# Shaping a nanobody against a DUF1330 protein

The target is a DUF1330 domain-containing protein from Actinomycetes.

Target sequence: MNIDEREALVLCCLLWAAPGHADDLSDYEDRVLSLLGDHDGAVVHRAIADGEDGRPNEVQIYRFGSRDALESYLSDPRRTAMSEERDRVIARTQLFPIRLTSGGGAS

Starting nanobody, numbered sequentially along the chain: EVQLVESGGGLVQPGGSLRLSCAASGFLFILYPMGWFRQAPGQEREFVALISPTGNKTDYSDSAKGRFTISRDNAKNTVYLQMNSLKPEDTGVYFCAATNDFRSRISIDDFNYWGQGTQVTVSS

The predicted pose of the binder on its target:
Amino acid sequence: MNIDEREALVLCCLLWAAPGHADDLSDYEDRVLSLLGDHDGAVVHRAIADGEDGRPNEVQIYRFGSRDALESYLSDPRRTAMSEERDRVIARTQLFPIRLTSGGGAS
Amino acid sequence: EVQLVESGGGLVQPGGSLRLSCAASGFLFILYPMGWFRQAPGQEREFVALISPTGNKTDYSDSAKGRFTISRDNAKNTVYLQMNSLKPEDTGVYFCAATNDFRSRISIDDFNYWGQGTQVTVSS
Repeated sequence: MNIDEREALVLCCLLWAAPGHADDLSDYEDRVLSLLGDHDGAVVHRAIADGEDGRPNEVQIYRFGSRDALESYLSDPRRTAMSEERDRVIARTQLFPIRLTSGGGAS
Repeated sequence: EVQLVESGGGLVQPGGSLRLSCAASGFLFILYPMGWFRQAPGQEREFVALISPTGNKTDYSDSAKGRFTISRDNAKNTVYLQMNSLKPEDTGVYFCAATNDFRSRISIDDFNYWGQGTQVTVSS
């Protein structure tokens, strides 16, 4: 059983919009996230926040079937062609691996 | 444990070239923007170059532009700094660094992980 492979490729992405661009960030993310399925990837959760007090405008959790799939997505020419728009509408990004809990604490 | 291990430093004459390497382990390398910084004796550590996770964007200090090239090989978990036309003022310890906090105005305080450094000496 290859549990580490599946758990190692769950990612959390925190996104901060450039000033005045919260809706533009969301529109950009709609388009770029639509590419995930071509790369053995899927959105697990996507949360929209108000961006107040230094908080991110979006928190996204996604999964990829392999490291190669993640690299394929990040390098997709359709995604990289949008990099000028991304730089205009997104001020800051944090992206890091996470592990979702399984069999969580029932009480 | 995250490790960044620099290599390729040494003594070189003015006008010469060196290629620095940084081997990374303990994290998923393709997620991390990578940078090179340097520190001369008695000076603060200063930014040299930055590369995005996939390598499609780079940034350089004014002193590095046109002479230095940052690159990465994500299959080998390695980032490189090709240094050409070296000058005595390039002398210092060169540090590899990684961050998961990517923004257009990345500073030294944004970097989470650091190597131990490799010495570069440019002297006639």

All structures and outcomes here are computed predictions rather than laboratory measurements.

## CDR1 and the target's helices

The first design makes p.Ile30Tyr + p.Tyr32Ile + p.Phe102Asn in the binder. Ile30 rests against target Leu70, Glu71 and Leu74, Tyr32 has no steady contact, and Phe102 shares a backbone hydrogen bond with target Thr93. Predicted affinity falls, so the starting sequence remains the parent, the best design so far. Asn102 keeps the bond, while Tyr30 trades target Leu74 for Arg67, possibly giving up useful hydrophobic packing.

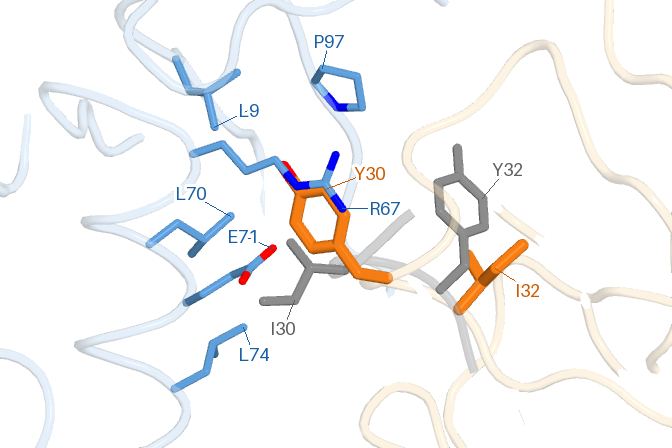
Binder p.Ile30Tyr + p.Tyr32Ile near target Arg67, Leu70, Glu71 and Leu74, with old side chains gray, new ones orange and target residues blue. Here and below, any dashes link polar atoms that lie close in one sampled model; only those that persist from model to model count as bonds in the text.

Next, p.Ile30Phe + p.Ser104Met changes the same isoleucine and a serine that grazes target Ala91. The pair is predicted to be severely damaging. The binder can no longer be placed reliably, leaving no contacts to explain why.

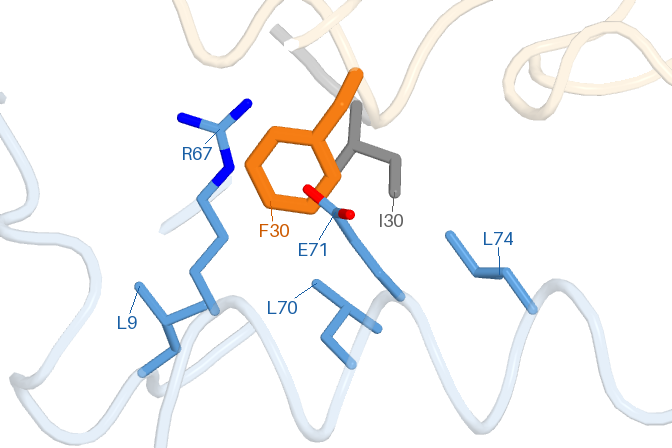
Binder p.Ile30Phe beside target Leu70, Glu71 and Leu74.

In p.Leu28Gln + p.Lys57Arg + p.Arg103Ser, the outgoing leucine leans on target Arg67, the lysine forms a salt bridge with target Asp87, and the arginine lies against target Arg92. Predicted affinity decreases. Gln28 only brushes target Leu9 and Arg67, Arg57 keeps the bridge but approaches target Arg86, and Ser103 still meets Arg92. Looser packing or repulsion between the arginines could be responsible.

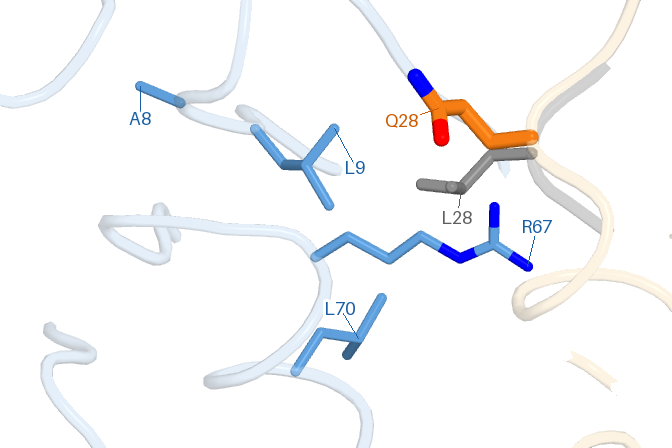
Binder p.Leu28Gln near target Leu9 and Arg67.

## CDR3 at the strand, CDR2 at the helix

The design p.Tyr32Phe + p.Asp101Asn + p.Arg103Pro alters the noncontacting Tyr32 and two neighbors of target Arg92. One of them, Asp101, forms a salt bridge with it and also touches target Gln94. The combination is computed to be unfavorable. Asn101 hydrogen-bonds to both partners, while Phe32 and Pro103 make no lasting contact. A neutral amide may be a poor substitute for the charge, and proline may strain the loop.

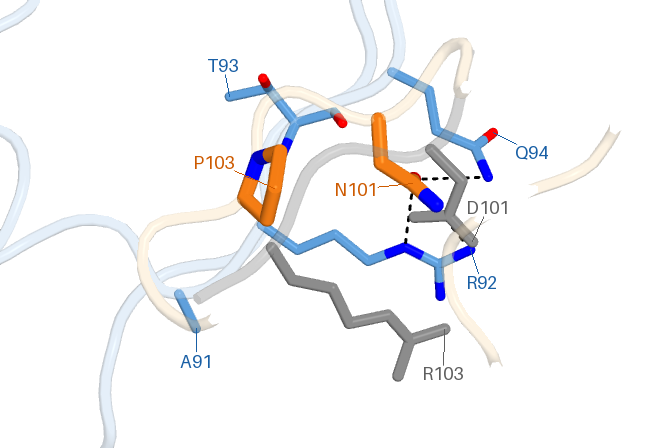
Binder p.Asp101Asn + p.Arg103Pro along target Ala91 to Gln94.

With p.Thr54Ile + p.Asp109Glu, the mutations fall on a threonine touching target Leu74 and an aspartate with no steady partner. Predicted affinity rises, and this becomes the parent. Ile54 still meets Leu74 and Glu109 remains unengaged, so a better hydrophobic match at 54 is plausible, though neither mutation is tested alone.

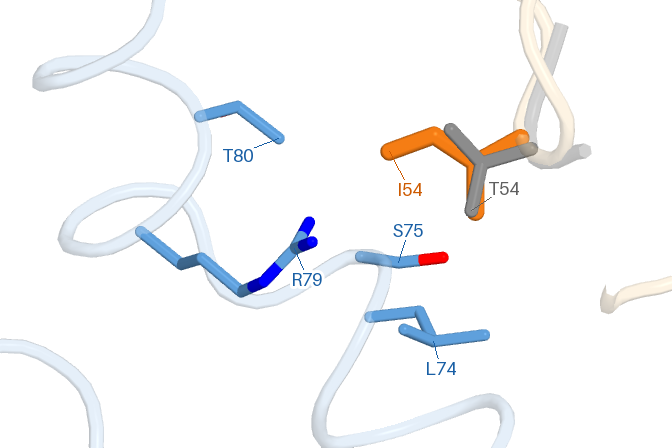
Binder p.Thr54Ile beside target Leu74 and Ser75.

Then p.Ile54Val + p.Ser104Leu + p.Asn112Ala revisits that Leu74 contact. In this parent, Ser104 hydrogen-bonds to the backbone of target Ile90, and Asn112 has no regular contact. Predicted affinity falls. Val54 still reaches Leu74, Ala112 stays free, and Leu104 lies against target Asp87. Exchanging a hydrogen bond for a greasy group beside a charge may be costly.

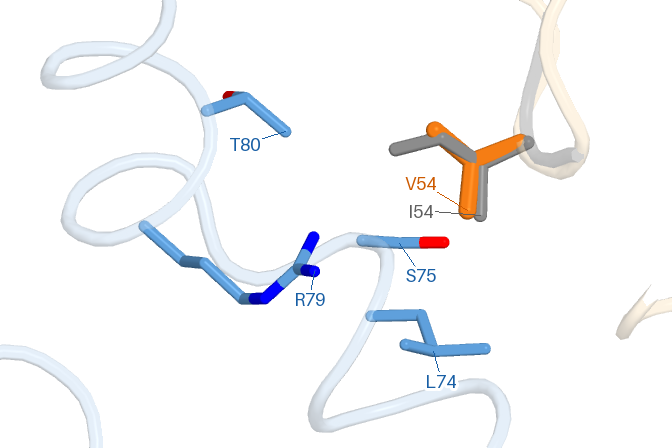
Binder p.Ile54Val beside target Leu74 and Ser75.

The pair p.Leu28Val + p.Asp101Glu shortens a residue touching target Leu9 and Arg67, and lengthens the acid bonded to target Arg92 and Gln94. It is computed to be unfavorable. Glu101 preserves the acid's contacts but Val28 loses Arg67, suggesting that reach matters at 28.

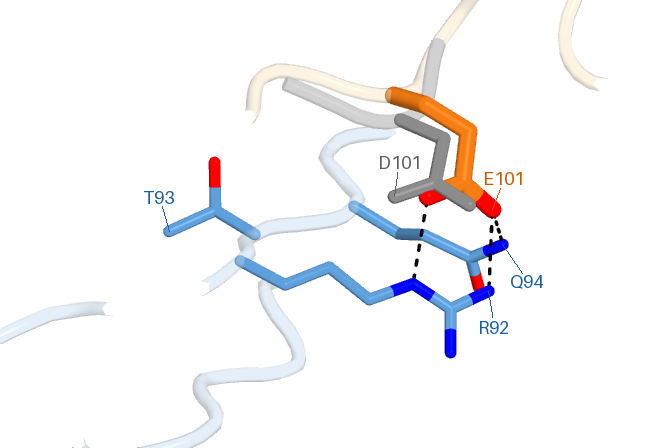
Binder p.Asp101Glu with target Arg92, Thr93 and Gln94.

## Around target Leu95

In p.Leu31Thr + p.Phe102Gln + p.Arg103Lys, the original leucine contacts target Leu11, Leu70, Leu95, Phe96 and Pro97. Phe102 pairs with the backbone of target Thr93, and Arg103 adjoins target Arg92. Predicted affinity increases, and all three mutations carry forward. Thr31 retains only Leu95, while Gln102 and Lys103 repeat their predecessors' interactions, including the like-charge encounter. The contacts do not explain the gain.

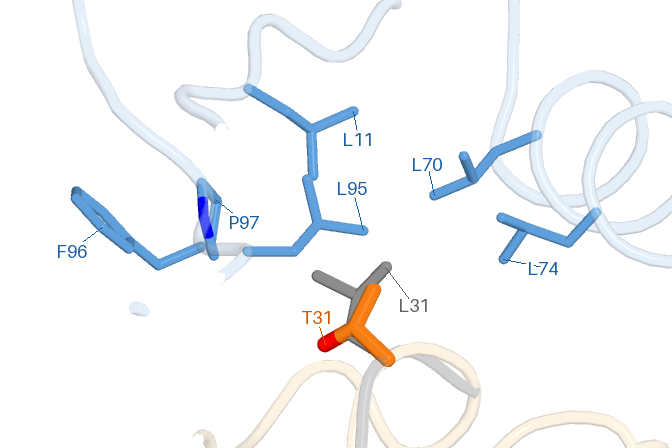
Binder p.Leu31Thr among target Leu11, Leu70, Leu95, Phe96 and Pro97.

The design p.Thr31Arg + p.Asp101Thr + p.Ser104Phe replaces the threonine on target Leu95, the acid holding target Arg92 and Gln94, and the serine skimming target Ala91. Predicted affinity falls sharply, and no dependable binding arrangement emerges. Added bulk and the missing negative charge are both possible causes.

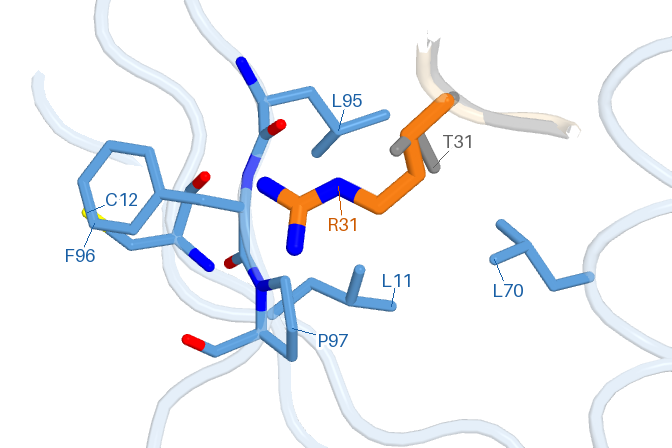
Binder p.Thr31Arg, laid onto the parent's pose, near target Leu11, Leu70 and Leu95.

## Along target Leu70 and Leu74

Before p.Ile30Leu + p.Asn56Asp + p.Asn112Gly, Ile30 touches target Arg67, Leu70 and Glu71, Asn56 grazes target Thr80 and Ser83, and Asn112 has no steady partner. The design is predicted to be advantageous and becomes the parent. Leu30 exchanges Arg67 for target Leu74, Asp56 grazes only Thr80, and Gly112 stays free. Binder Thr31 and Asn100 gain hydrogen bonds to the backbone of target Leu95, while binder Leu28 and Asn77 release Arg67. The nanobody may be better seated, but no single mutation can take the credit.

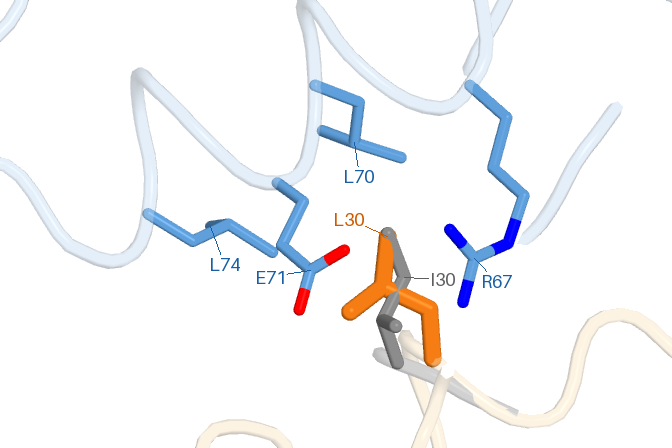
Binder p.Ile30Leu against target Arg67, Leu70, Glu71 and Leu74.

On its own, p.Leu30Phe puts a ring where leucine meets target Leu70, Glu71 and Leu74. Predicted affinity decreases. Phe30 keeps those neighbors and adds target Arg67, but both hydrogen bonds to target Leu95 disappear, as does a backbone hydrogen bond between binder Asn74 and Arg67. The ring probably displaces its surroundings, consistent with the earlier aromatics here.

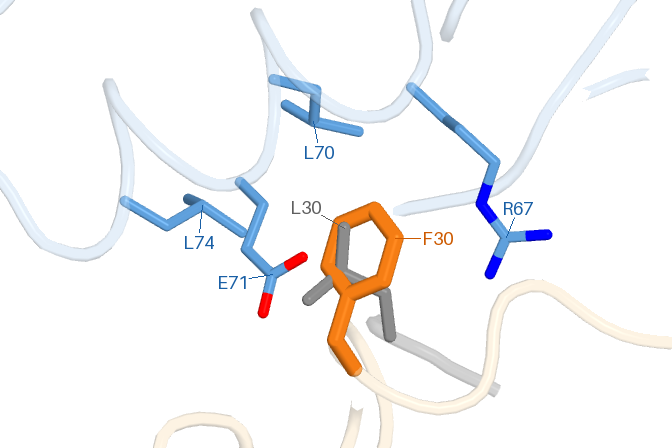
Binder p.Leu30Phe against target Arg67, Leu70, Glu71 and Leu74.

## Between helix and strand

The mutations p.Ile54Asn + p.Asn100Val + p.Lys103Val span two loops. Ile54 rests on target Leu74 and Ser75, Asn100 bonds to target Leu95 and touches Phe96, and Lys103 flanks target Arg92. Together they are computed to be strongly unfavorable. Asn54 stays on Leu74 and bonds to its backbone, but both valines merely skim the strand. Binder Leu30 slips from target Glu71 and Leu74 toward Arg67, and binder Thr31 loses its Leu95 bond. Valine's side chain cannot hydrogen-bond, so position 100 may have lost an anchor.

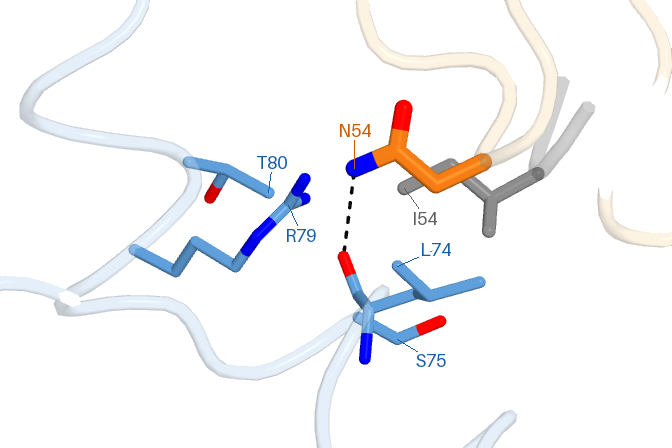
Binder p.Ile54Asn beside target Leu74 and Ser75.

In p.Asp56Asn + p.Lys103Asn + p.Ser104Thr, the lysine beside target Arg92 changes along with residues lightly touching target Thr80 and Ala91. Predicted affinity falls. Asn56 brushes target Thr80 and Ser83, Asn103 stays on Arg92 and bonds to the Ala91 backbone, and Thr104 loses contact. Binder Asn100 gives up its bond to target Leu95, which may outweigh any relief from charge repulsion.

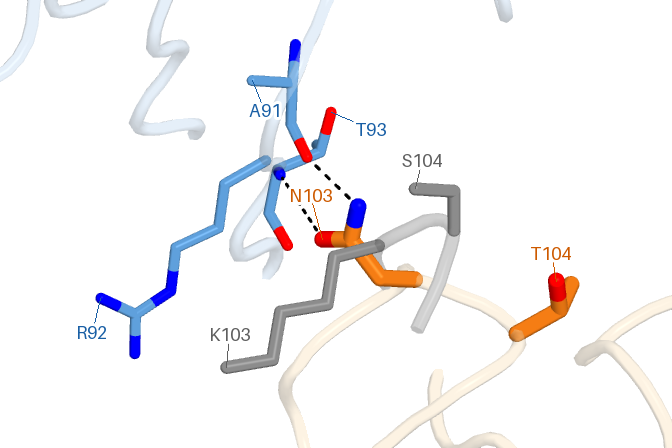
Binder p.Lys103Asn + p.Ser104Thr near target Ala91, Arg92 and Thr93.

The single mutation p.Pro53Leu replaces a proline with no steady target contact. Predicted affinity increases, giving a new parent. Leu53 just reaches target Leu74 and Leu95, binder Asn74 gains a hydrogen bond to target Glu71, and binder Thr31 loses its bond to Leu95. With so little direct contact, the benefit may come from letting CDR2 settle differently.

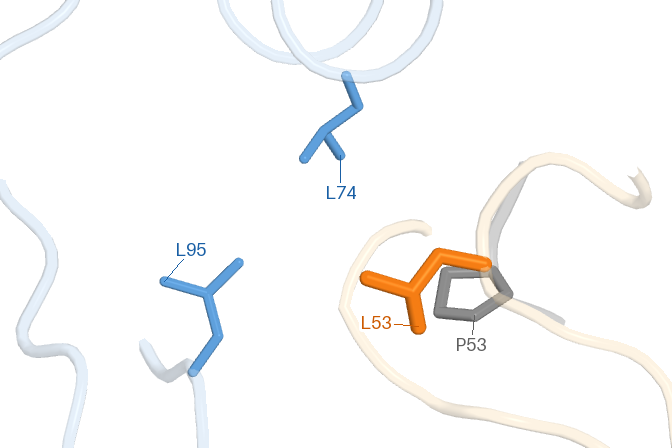
Binder p.Pro53Leu near target Leu74 and Leu95.

Next, p.Gly26Glu + p.Ser104Gly changes a noncontacting glycine and the serine at the edge of target Ala91. The pair is predicted to be damaging. Neither position changes its contacts, yet binder Asn100 loses its bond to target Leu95, perhaps through altered loop flexibility.

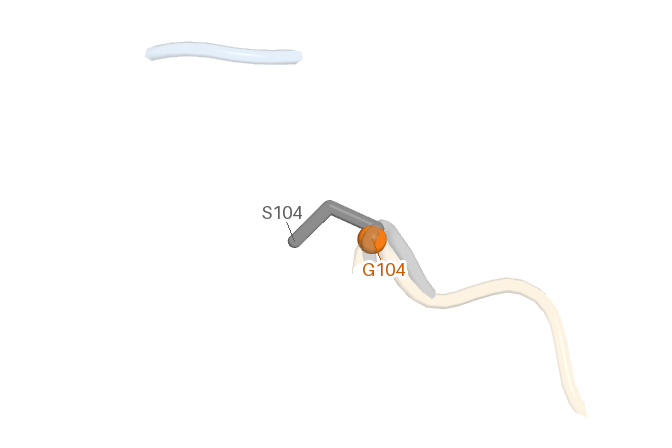
Binder p.Ser104Gly, with no target residue close enough to draw.

The design p.Thr31Tyr + p.Ile54Phe enlarges the threonine on target Leu95 and the isoleucine on target Leu74 and Ser75. Predicted affinity decreases steeply. Tyr31 now meets target Leu11, Leu70 and Pro97, and Phe54 keeps only Leu74. Binder Ser104 gains a backbone bond with target Ala91, but binder Leu28, Leu30 and Asn74 lose contacts with target Pro97, Leu74 and Glu71, respectively. One or both rings may wedge the surfaces apart.

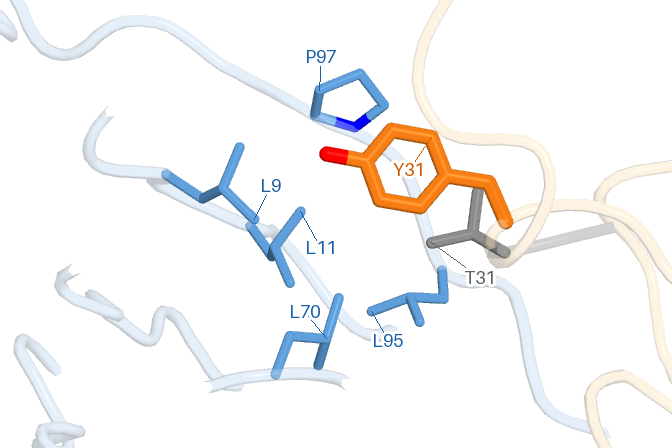
Binder p.Thr31Tyr among target Leu11, Leu70, Leu95 and Pro97.

## The whole interface

The best design is the one that adds p.Pro53Leu, and its predicted affinity is far above that of the start. In full, it carries p.Ile30Leu + p.Leu31Thr + p.Pro53Leu + p.Thr54Ile + p.Asn56Asp + p.Phe102Gln + p.Arg103Lys + p.Asp109Glu + p.Asn112Gly.

Final sequence: EVQLVESGGGLVQPGGSLRLSCAASGFLFLTYPMGWFRQAPGQEREFVALISLIGDKTDYSDSAKGRFTISRDNAKNTVYLQMNSLKPEDTGVYFCAATNDQKSRISIEDFGYWGQGTQVTVSS

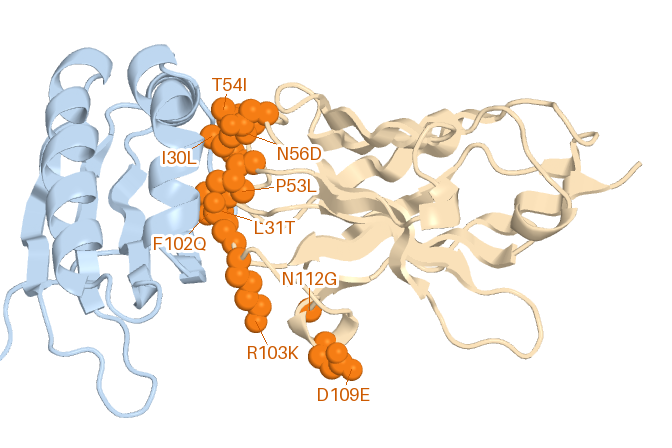
The final complex, with the target pale blue, the binder pale orange and side chains that differ from the start as orange spheres.

Against the target's hydrophobic surface, the predictions favor medium-sized aliphatic side chains: binder Leu28 on target Leu9 and Pro97, Leu30 on target Leu70 and Leu74, and Ile54 on target Leu74. Binder Leu53 is the only gain isolated by a single mutation, and a compact threonine suffices at 31.

Along the target's strand, they favor polar pairing: binder Asn100 with the Leu95 backbone, Asp101 with Arg92 and Gln94, and the backbone of Gln102 with Thr93. Binder Lys57 adds a salt bridge to target Asp87, and framework Asn74 bonds to target Arg67 and Glu71.

The predictions disfavor aromatic rings at binder position 30. Less certainly, because the mutations come in groups, they also argue against bulky residues at 31 and 54, removing the charge at 101, and replacing Ser104. Extra contacts are not predicted to pay when they cost Asn100 its hydrogen bond to target Leu95.